Substitutions in a nanobody against a Rha family transcriptional regulator

The target was a Rha family transcriptional regulator: MSTHLPSNDAILHPDYLVDMKYITTLTGMTDKWFYALIKREKFPRPIKFGRASRWRLKDIESWIETKTN

The starting nanobody, numbered sequentially along its chain, was: EVQLVESGGGLVQPGGSLRLSCAASGFTFSTAIMAWYRQAPGKGRELVAGIDSDDDIEYADSVKGRFTISRDNAKNTLYLQMNSLRPEDTAVYYCAAFEFSSRGGSAEQHWGQGTLVTVSS

Backbone model:
């Protein structure tokens, strides 16, 4: 089954929160890769809820745009 | 139509080297995340190496120091140089592309047919 992020016109609001599993499934890269990017300020920092890390969908969409421009 | 065509696999002795190539067409190669995965018989598919449009690279721990991923945007080709090959590197190697759309964060996954690498005496 293909995995897709919703578009800006899709079902989900820009403030919808996603987790690392969603991000790694979409991109094929690992959590280690993304945490290395966070350390180097090349990927948005998560919002913390205790031990849980979450990202706003709009921040993921913005990061994707940096890869396509 | 997206195509990813792997080549360069074969039979090699332990300690040997191979260079894999993946010729890509039908998408914007320079902005995609490109990766090599492998699948040994009876095992799951695992990431070997990946490279993004900024040349940020990840390697699986088992291949660090032995394998080198690279790409040539002018030729739309992804490479994997495999040195110091071991029997545990025996697998079908797949080229993968993770292409993002310009709107809404959509991503498409594309996979090649695979090239067999056998490391044996």
């Amino acid at each position: 089954m293909s995995t897709h992020l919703p578009s800006n016109d899709a079902i989900l609001h820009p403030d919808y929160l996603v987790d690392m599993k969603y991000i790694t499934t979409l991109t094929g890269m690992t959590d280690k890769w993304f945490y290395a990017l966070i350390k180097r300020e090349k990927f948005p920092r998560p919002i913390k809820f205790g031990r849980a890390s979450r990202w706003r969908l709009k921040d993921i969409e913005s990061w994707i745009e940096t890869k396509t421009n | 139509e997206v195509q990813l065509v792997e080549s360069g696999g074969g039979l090699v002795q332990p300690g040997g080297s191979l260079r894999l190539s993946c010729a890509a067409s039908g998408f914007t190669f320079s902005t995609a995340i490109m990766a090599w995965y492998r699948q040994a018989p009876g095992k799951g598919r695992e990431l070997v190496a990946g490279i993004d449009s900024d040349d940020d690279i990840e390697y699986a721990d088992s291949v660090k120091g032995r394998f080198t991923i690279s790409r040539d945007n002018a030729k739309n080709t992804l490479y994997l140089q495999m040195n110091s090959l071991r029997p545990e590197d025996t697998a079908v190697y797949y080229c993968a592309a993770f292409e993002f759309s310009s709107r809404g964060g959509s991503a498409e996954q594309h996979w090649g047919q695979g090239t067999l690498v056998t490391v044996s005496s």

All structures and effects described here were predicted by a model, and real binding may differ.

The first step, D52F in the binder's CDR2, impaired predicted binding. The aspartate had rested against target W33 and formed a salt bridge with target K67, whereas the variant could not be placed reliably. Phenylalanine probably failed because it added bulk and removed the charge that paired with the lysine.

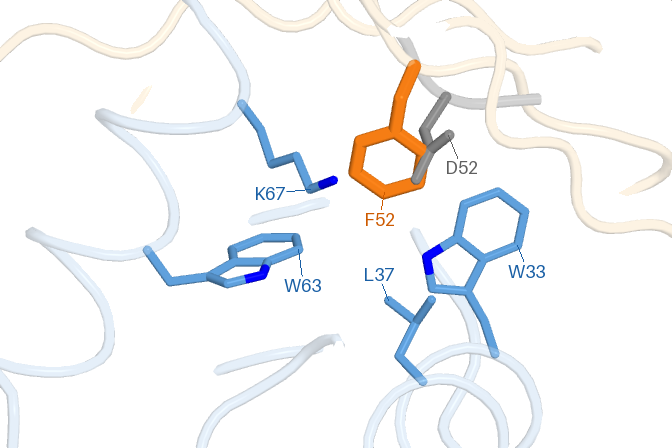
D52F is shown with the old side chain in gray, the new one in orange, and target W33, L37, W63 and K67 in blue. Dashes in these pictures mark polar contacts in a single prediction; the description keeps to bonds found in a majority of the models.

With G105M in CDR3, modelled engagement of the target waned relative to the starting design. The glycine had only grazed target L5, L26, E61 and I64, and no dependable complex emerged with methionine. The loop may have needed glycine's small size or backbone freedom here.

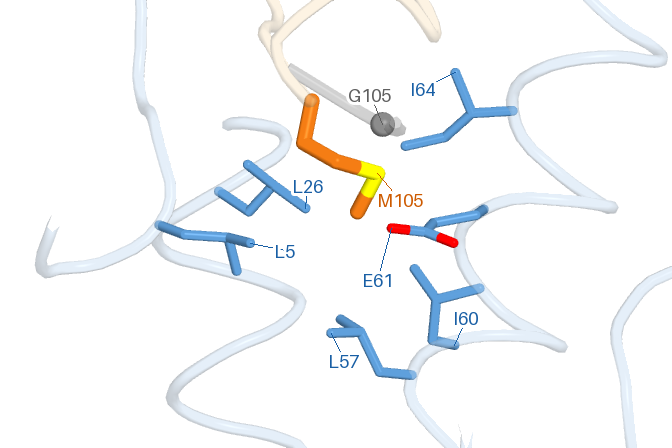
G105M is shown among target L5, L26, E61 and I64.

A107L, also in CDR3, was predicted to hinder binding. Alanine had lain against target L26, and the leucine variant had no well-defined placement. Both side chains are nonpolar, which suggested a limit on size.

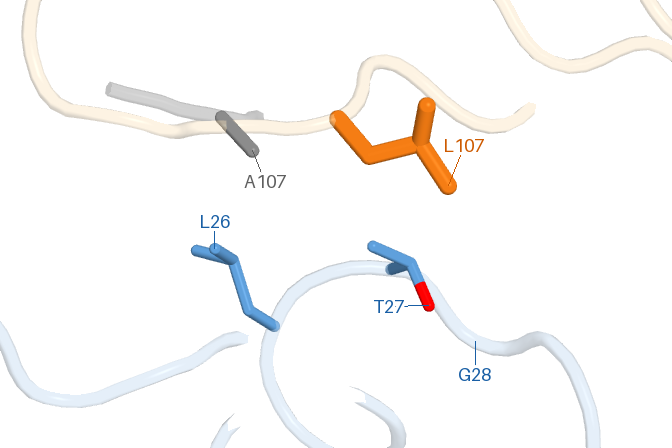
A107L is shown beside target L26, T27 and G28.

For E58D in CDR2, the model indicated improved binding. Aspartate kept the glutamate's hydrogen bonds to the backbone and side chain of target T30 and its contacts with T30 and W33, and added contact with target M29. The shorter acid apparently fitted this loop more closely, although binder I33 lost contact with target W33 and binder Q109 lost a hydrogen bond to the backbone of target T25. This variant became the best design so far.

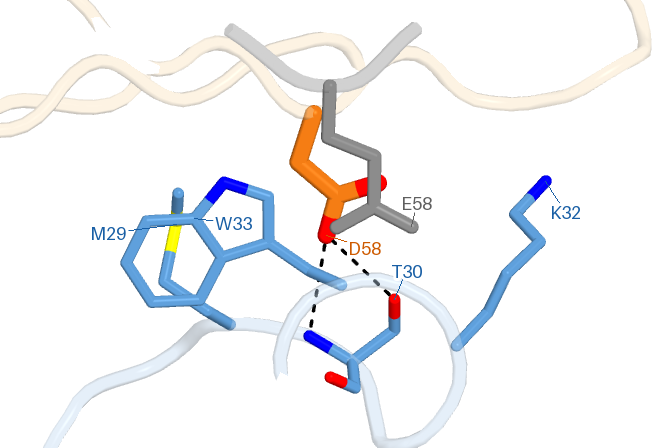
E58D is shown with target M29, T30, K32 and W33.

When G50L and I57M were added together in CDR2, predicted engagement fell sharply. G50 had brushed target M29 and I57 had brushed target W33, but the variant could not be positioned with confidence. Crowding by the leucine was plausible, though the two effects could not be separated.

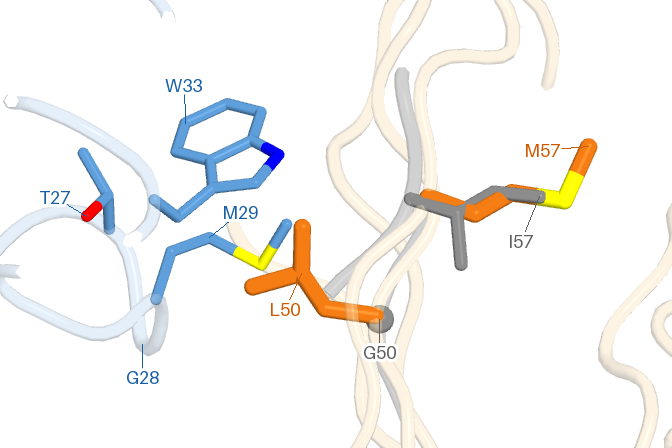
G50L and I57M are laid onto the earlier design's pose, near target G28, M29 and W33.

D54R in CDR2 was computed to hinder binding severely. The aspartate had formed a salt bridge with target K67, and no reliable arrangement was found for arginine. Reversing the charge presumably turned attraction into repulsion.

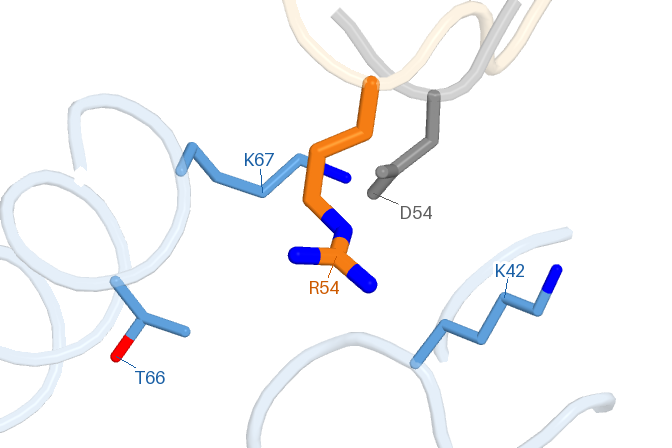
D54R is shown with target K42, T66 and K67.

The prediction for F100L in CDR3 was greatly improved binding. Phenylalanine had contacted target T27, I64 and T68; leucine kept the first two, gave up T68 and reached L26 and W63. Binder S102 also gained contact with target I64 and E65. The smaller side chain seemed to settle better into this largely nonpolar patch between helices. The best design so far now carried E58D and F100L.

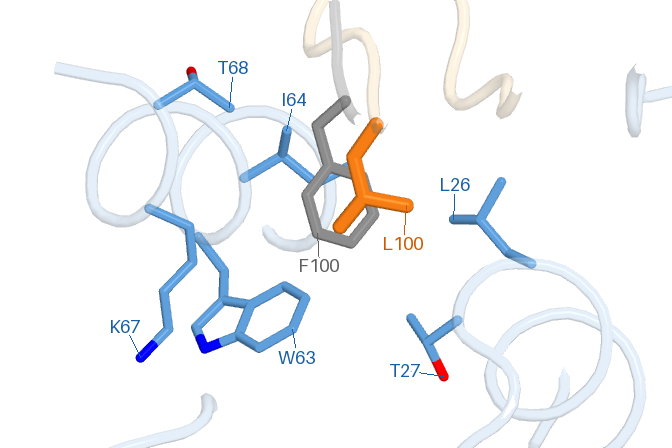
F100L is shown among target L26, T27, W63, I64 and T68.

Modelled engagement by the I57K variant weakened. Both residues at this CDR2 position hydrogen-bonded to target W33 through their own backbone, so the contacts did not explain the loss.

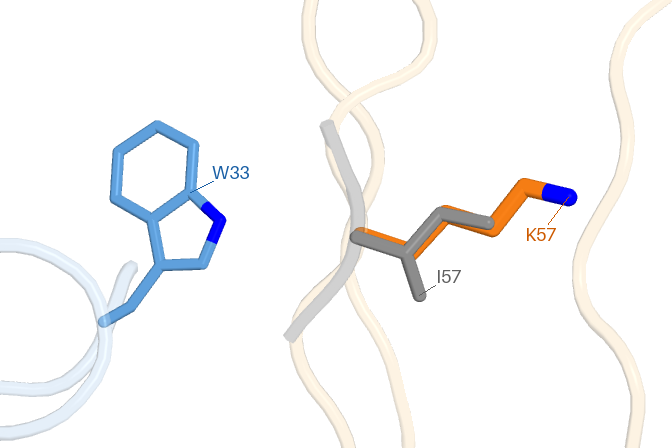
I57K is shown beside target W33.

The next step, S106E in CDR3, hindered predicted binding. Serine had lightly touched target Y22 and L26, and glutamate kept only the touch on L26. A negative charge may have been unwelcome here, but such faint contacts offered little evidence.

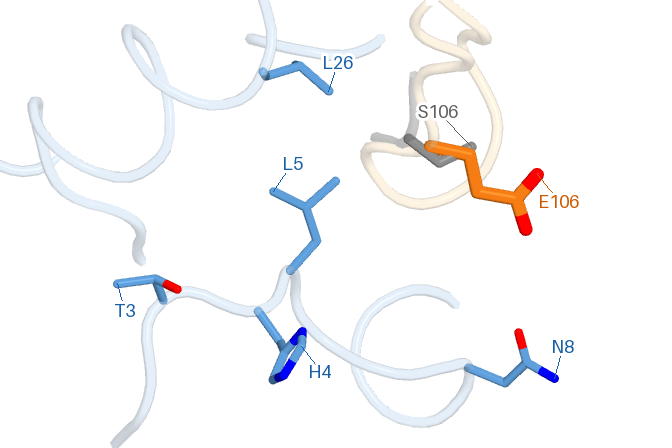
S106E is shown near target H4, L5, N8 and L26.

For S106Y, the model reported essentially unaltered binding. Tyrosine skimmed target Y22 and L26 just as serine had, suggesting room for a ring but little to gain from one. Serine stayed in the best design so far.

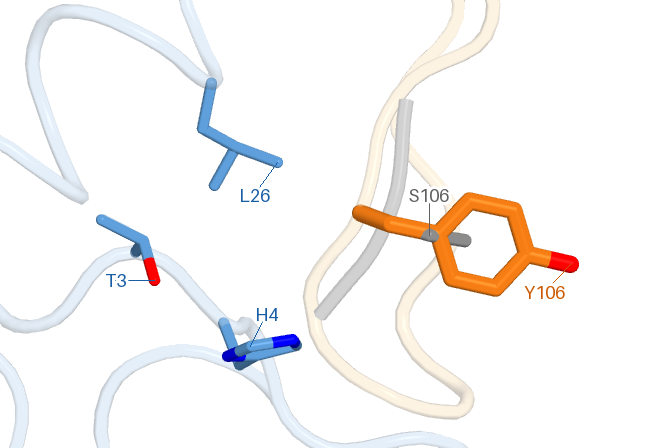
S106Y is shown near target T3, H4 and L26.

With D56Y in CDR2, computed engagement dropped steeply. Aspartate had lain against target W33 and L37 while forming salt bridges with target R40 and K42. Tyrosine still touched W33, L37 and K42 but made neither bridge, so packing apparently could not replace charge pairing at this basic patch.

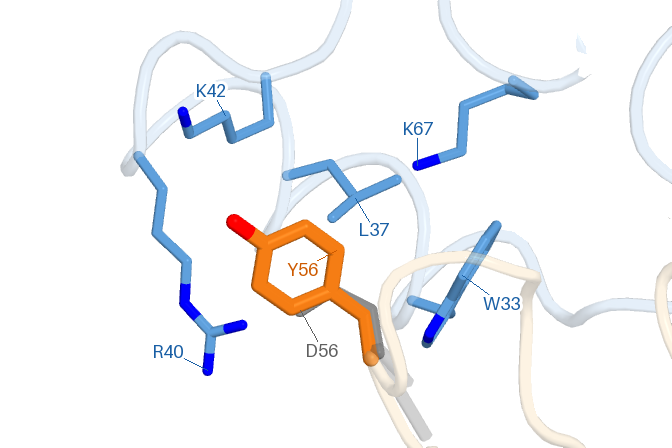
D56Y is shown with target W33, L37, R40 and K42.

G50E was predicted to hinder binding greatly. Glycine had made only marginal contact with target M29, and the glutamate variant yielded no trustworthy complex. Together with the earlier pair containing G50L, this suggested little room for a sizeable side chain at binder position 50.

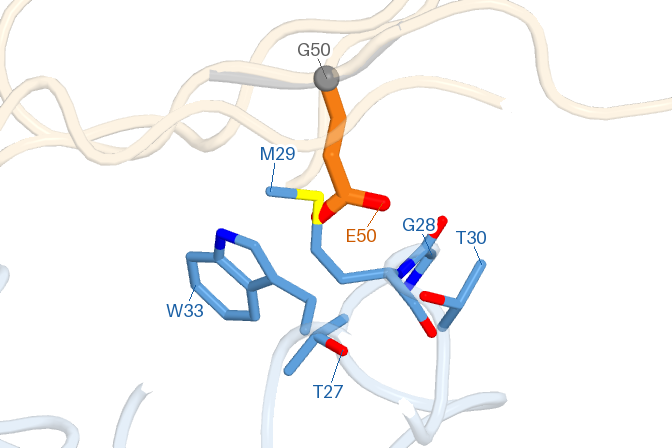
G50E is laid onto the earlier design's pose, near target G28, M29, T30 and W33.

Combining D58E with S106L strongly impaired modelled binding. Glutamate retained the hydrogen bonds to target T30 but lost target M29, while leucine traded faint contacts with target Y22 and L26 for packing against target H4. Binder G104 also lost its backbone hydrogen bond to target E61. Undoing the favorable E58D probably contributed, but the leucine's share was unknown.

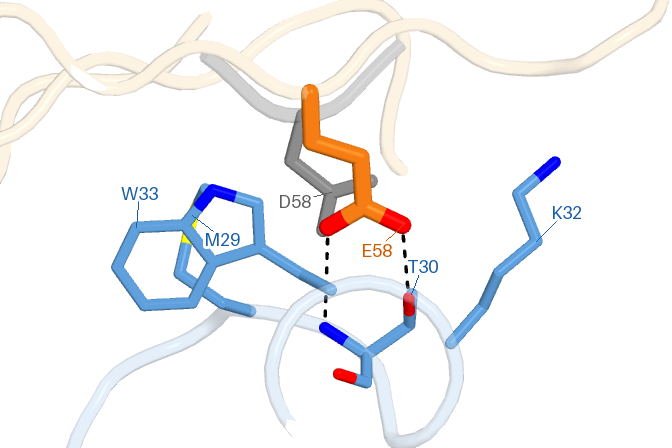
D58E is shown with target M29, T30, K32 and W33.

For D58L together with G104R in CDR3, predicted engagement waned markedly. Leucine preserved the contacts with target M29, T30 and W33 but lost both hydrogen bonds to T30. Arginine, like glycine, bonded to target E61 through its backbone. The missing bonds offered a likely explanation, although a cost from replacing the glycine could not be excluded.

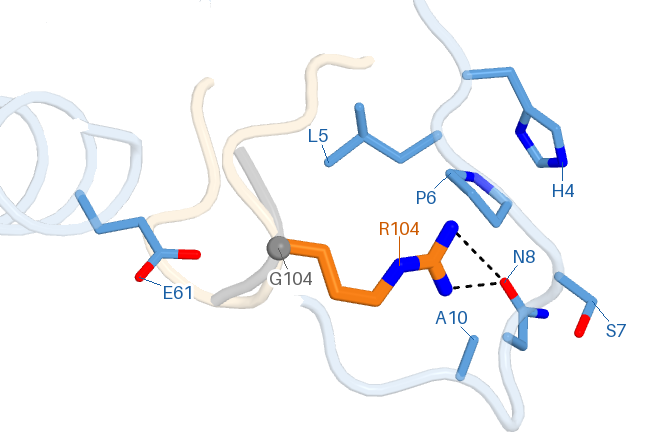
G104R is shown near target H4, L5, N8 and E61.

The CDR3 pair S102A and S106R helped binding in the model. At position 102, alanine gave up serine's hydrogen bond to target E65, kept contact with target I64 and E65, and added E61. Arginine at 106 only brushed target Y22 and L26, as serine had. The contacts changed at 102, but neither substitution was tested alone, so the gain belonged to the pair. Both joined the best design so far.

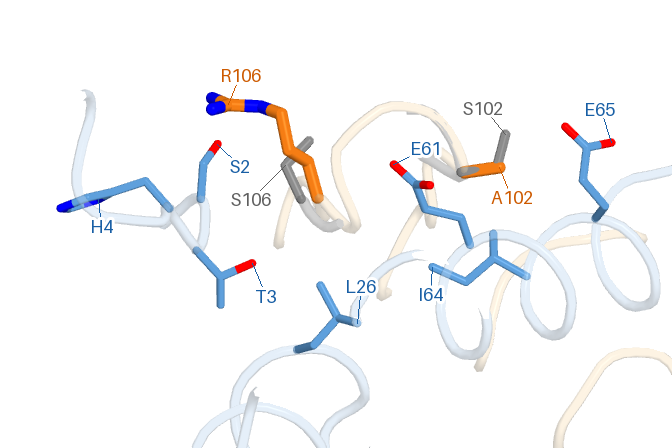
S102A and S106R are shown with target H4, L26, E61, I64 and E65.

For F98I in CDR3, the model indicated severely impaired binding. Phenylalanine had covered target T27 and G28, whereas isoleucine reached only T27. A flat ring can lie against the backbone that a glycine leaves exposed, and the shorter, branched side chain probably could not.

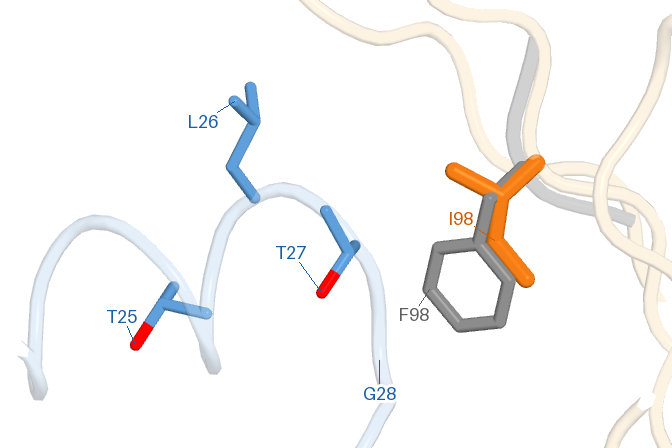
F98I is shown beside target T25, L26, T27 and G28.

With D54Q and the CDR3 substitution E108Y, computed engagement declined sharply. Glutamine lay against target K67 and hydrogen-bonded to it and to the backbone of target T66, but the salt bridge was gone. Neither residue at binder position 108 contacted the target consistently. As with D54R, the result fitted a need for negative charge at 54, though E108Y may have acted indirectly.

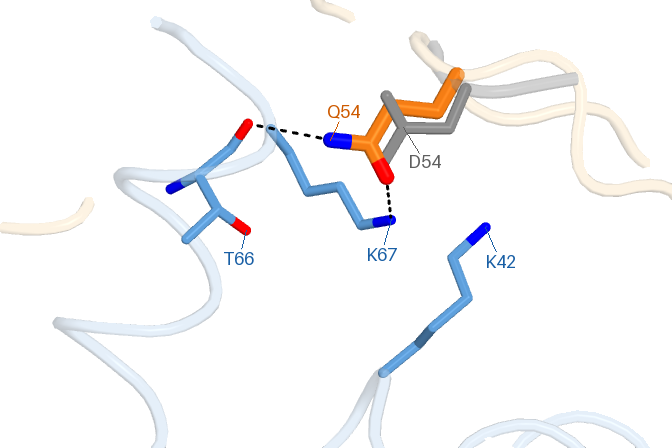
D54Q is shown with target K42, T66 and K67.

L100I with E108S was predicted to hinder binding heavily. Isoleucine kept leucine's contacts with target L26, T27 and I64 but lost W63, and binder position 108 again had no lasting partner on the target. Branching nearer the backbone may have spoiled the fit. However, both steps that removed E108 fared badly, so an indirect role for that glutamate remained possible.

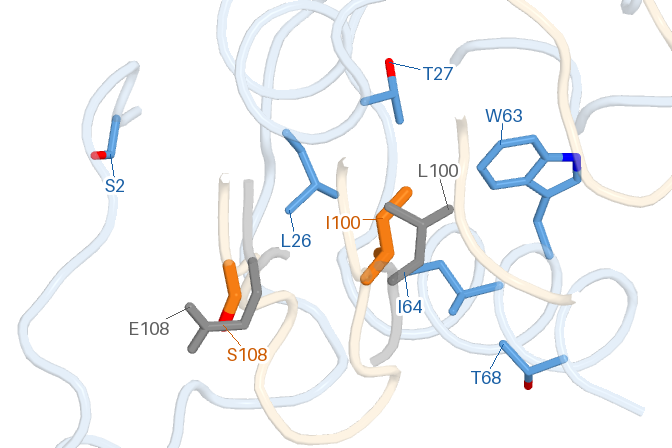
L100I and E108S are shown with target L26, T27, W63 and I64.

The best design overall carried E58D, F100L, S102A and S106R. Its interface was modelled with confidence, and its predicted binding was far better than that of the starting design.

Its sequence was: EVQLVESGGGLVQPGGSLRLSCAASGFTFSTAIMAWYRQAPGKGRELVAGIDSDDDIDYADSVKGRFTISRDNAKNTLYLQMNSLRPEDTAVYYCAAFELSARGGRAEQHWGQGTLVTVSS

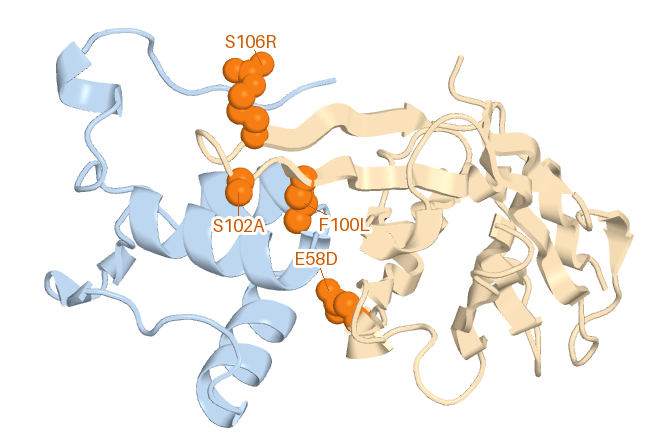
The whole final complex is shown with the target in pale blue, the binder in pale orange, and the side chains that differ from the start as orange spheres.

Against this target, the predictions favored an acidic CDR2 and closely fitted nonpolar side chains in CDR3. Binder D52 and D54 paired with target K67, and binder D56 with target R40 and K42. At binder position 58, the short aspartate did best, hydrogen-bonding to target T30 while touching M29. In CDR3, the preferred residues were an aromatic ring at 98, over target T27 and G28, and leucine at 100, against target L26, T27, W63 and I64. Alanine at 102 and arginine at 106 were favored as a pair.

The predictions argued against removing or reversing the CDR2 charges, against enlarging binder G50, G105 or A107, and against lysine at 57 or glutamate at 106. Keeping binder G104 and E108 was the cautious choice, since each was replaced only within an unfavorable pair. Greasiness alone did not appear sufficient: at 98 and 100, nonpolar side chains of different shapes gave very different predicted binding.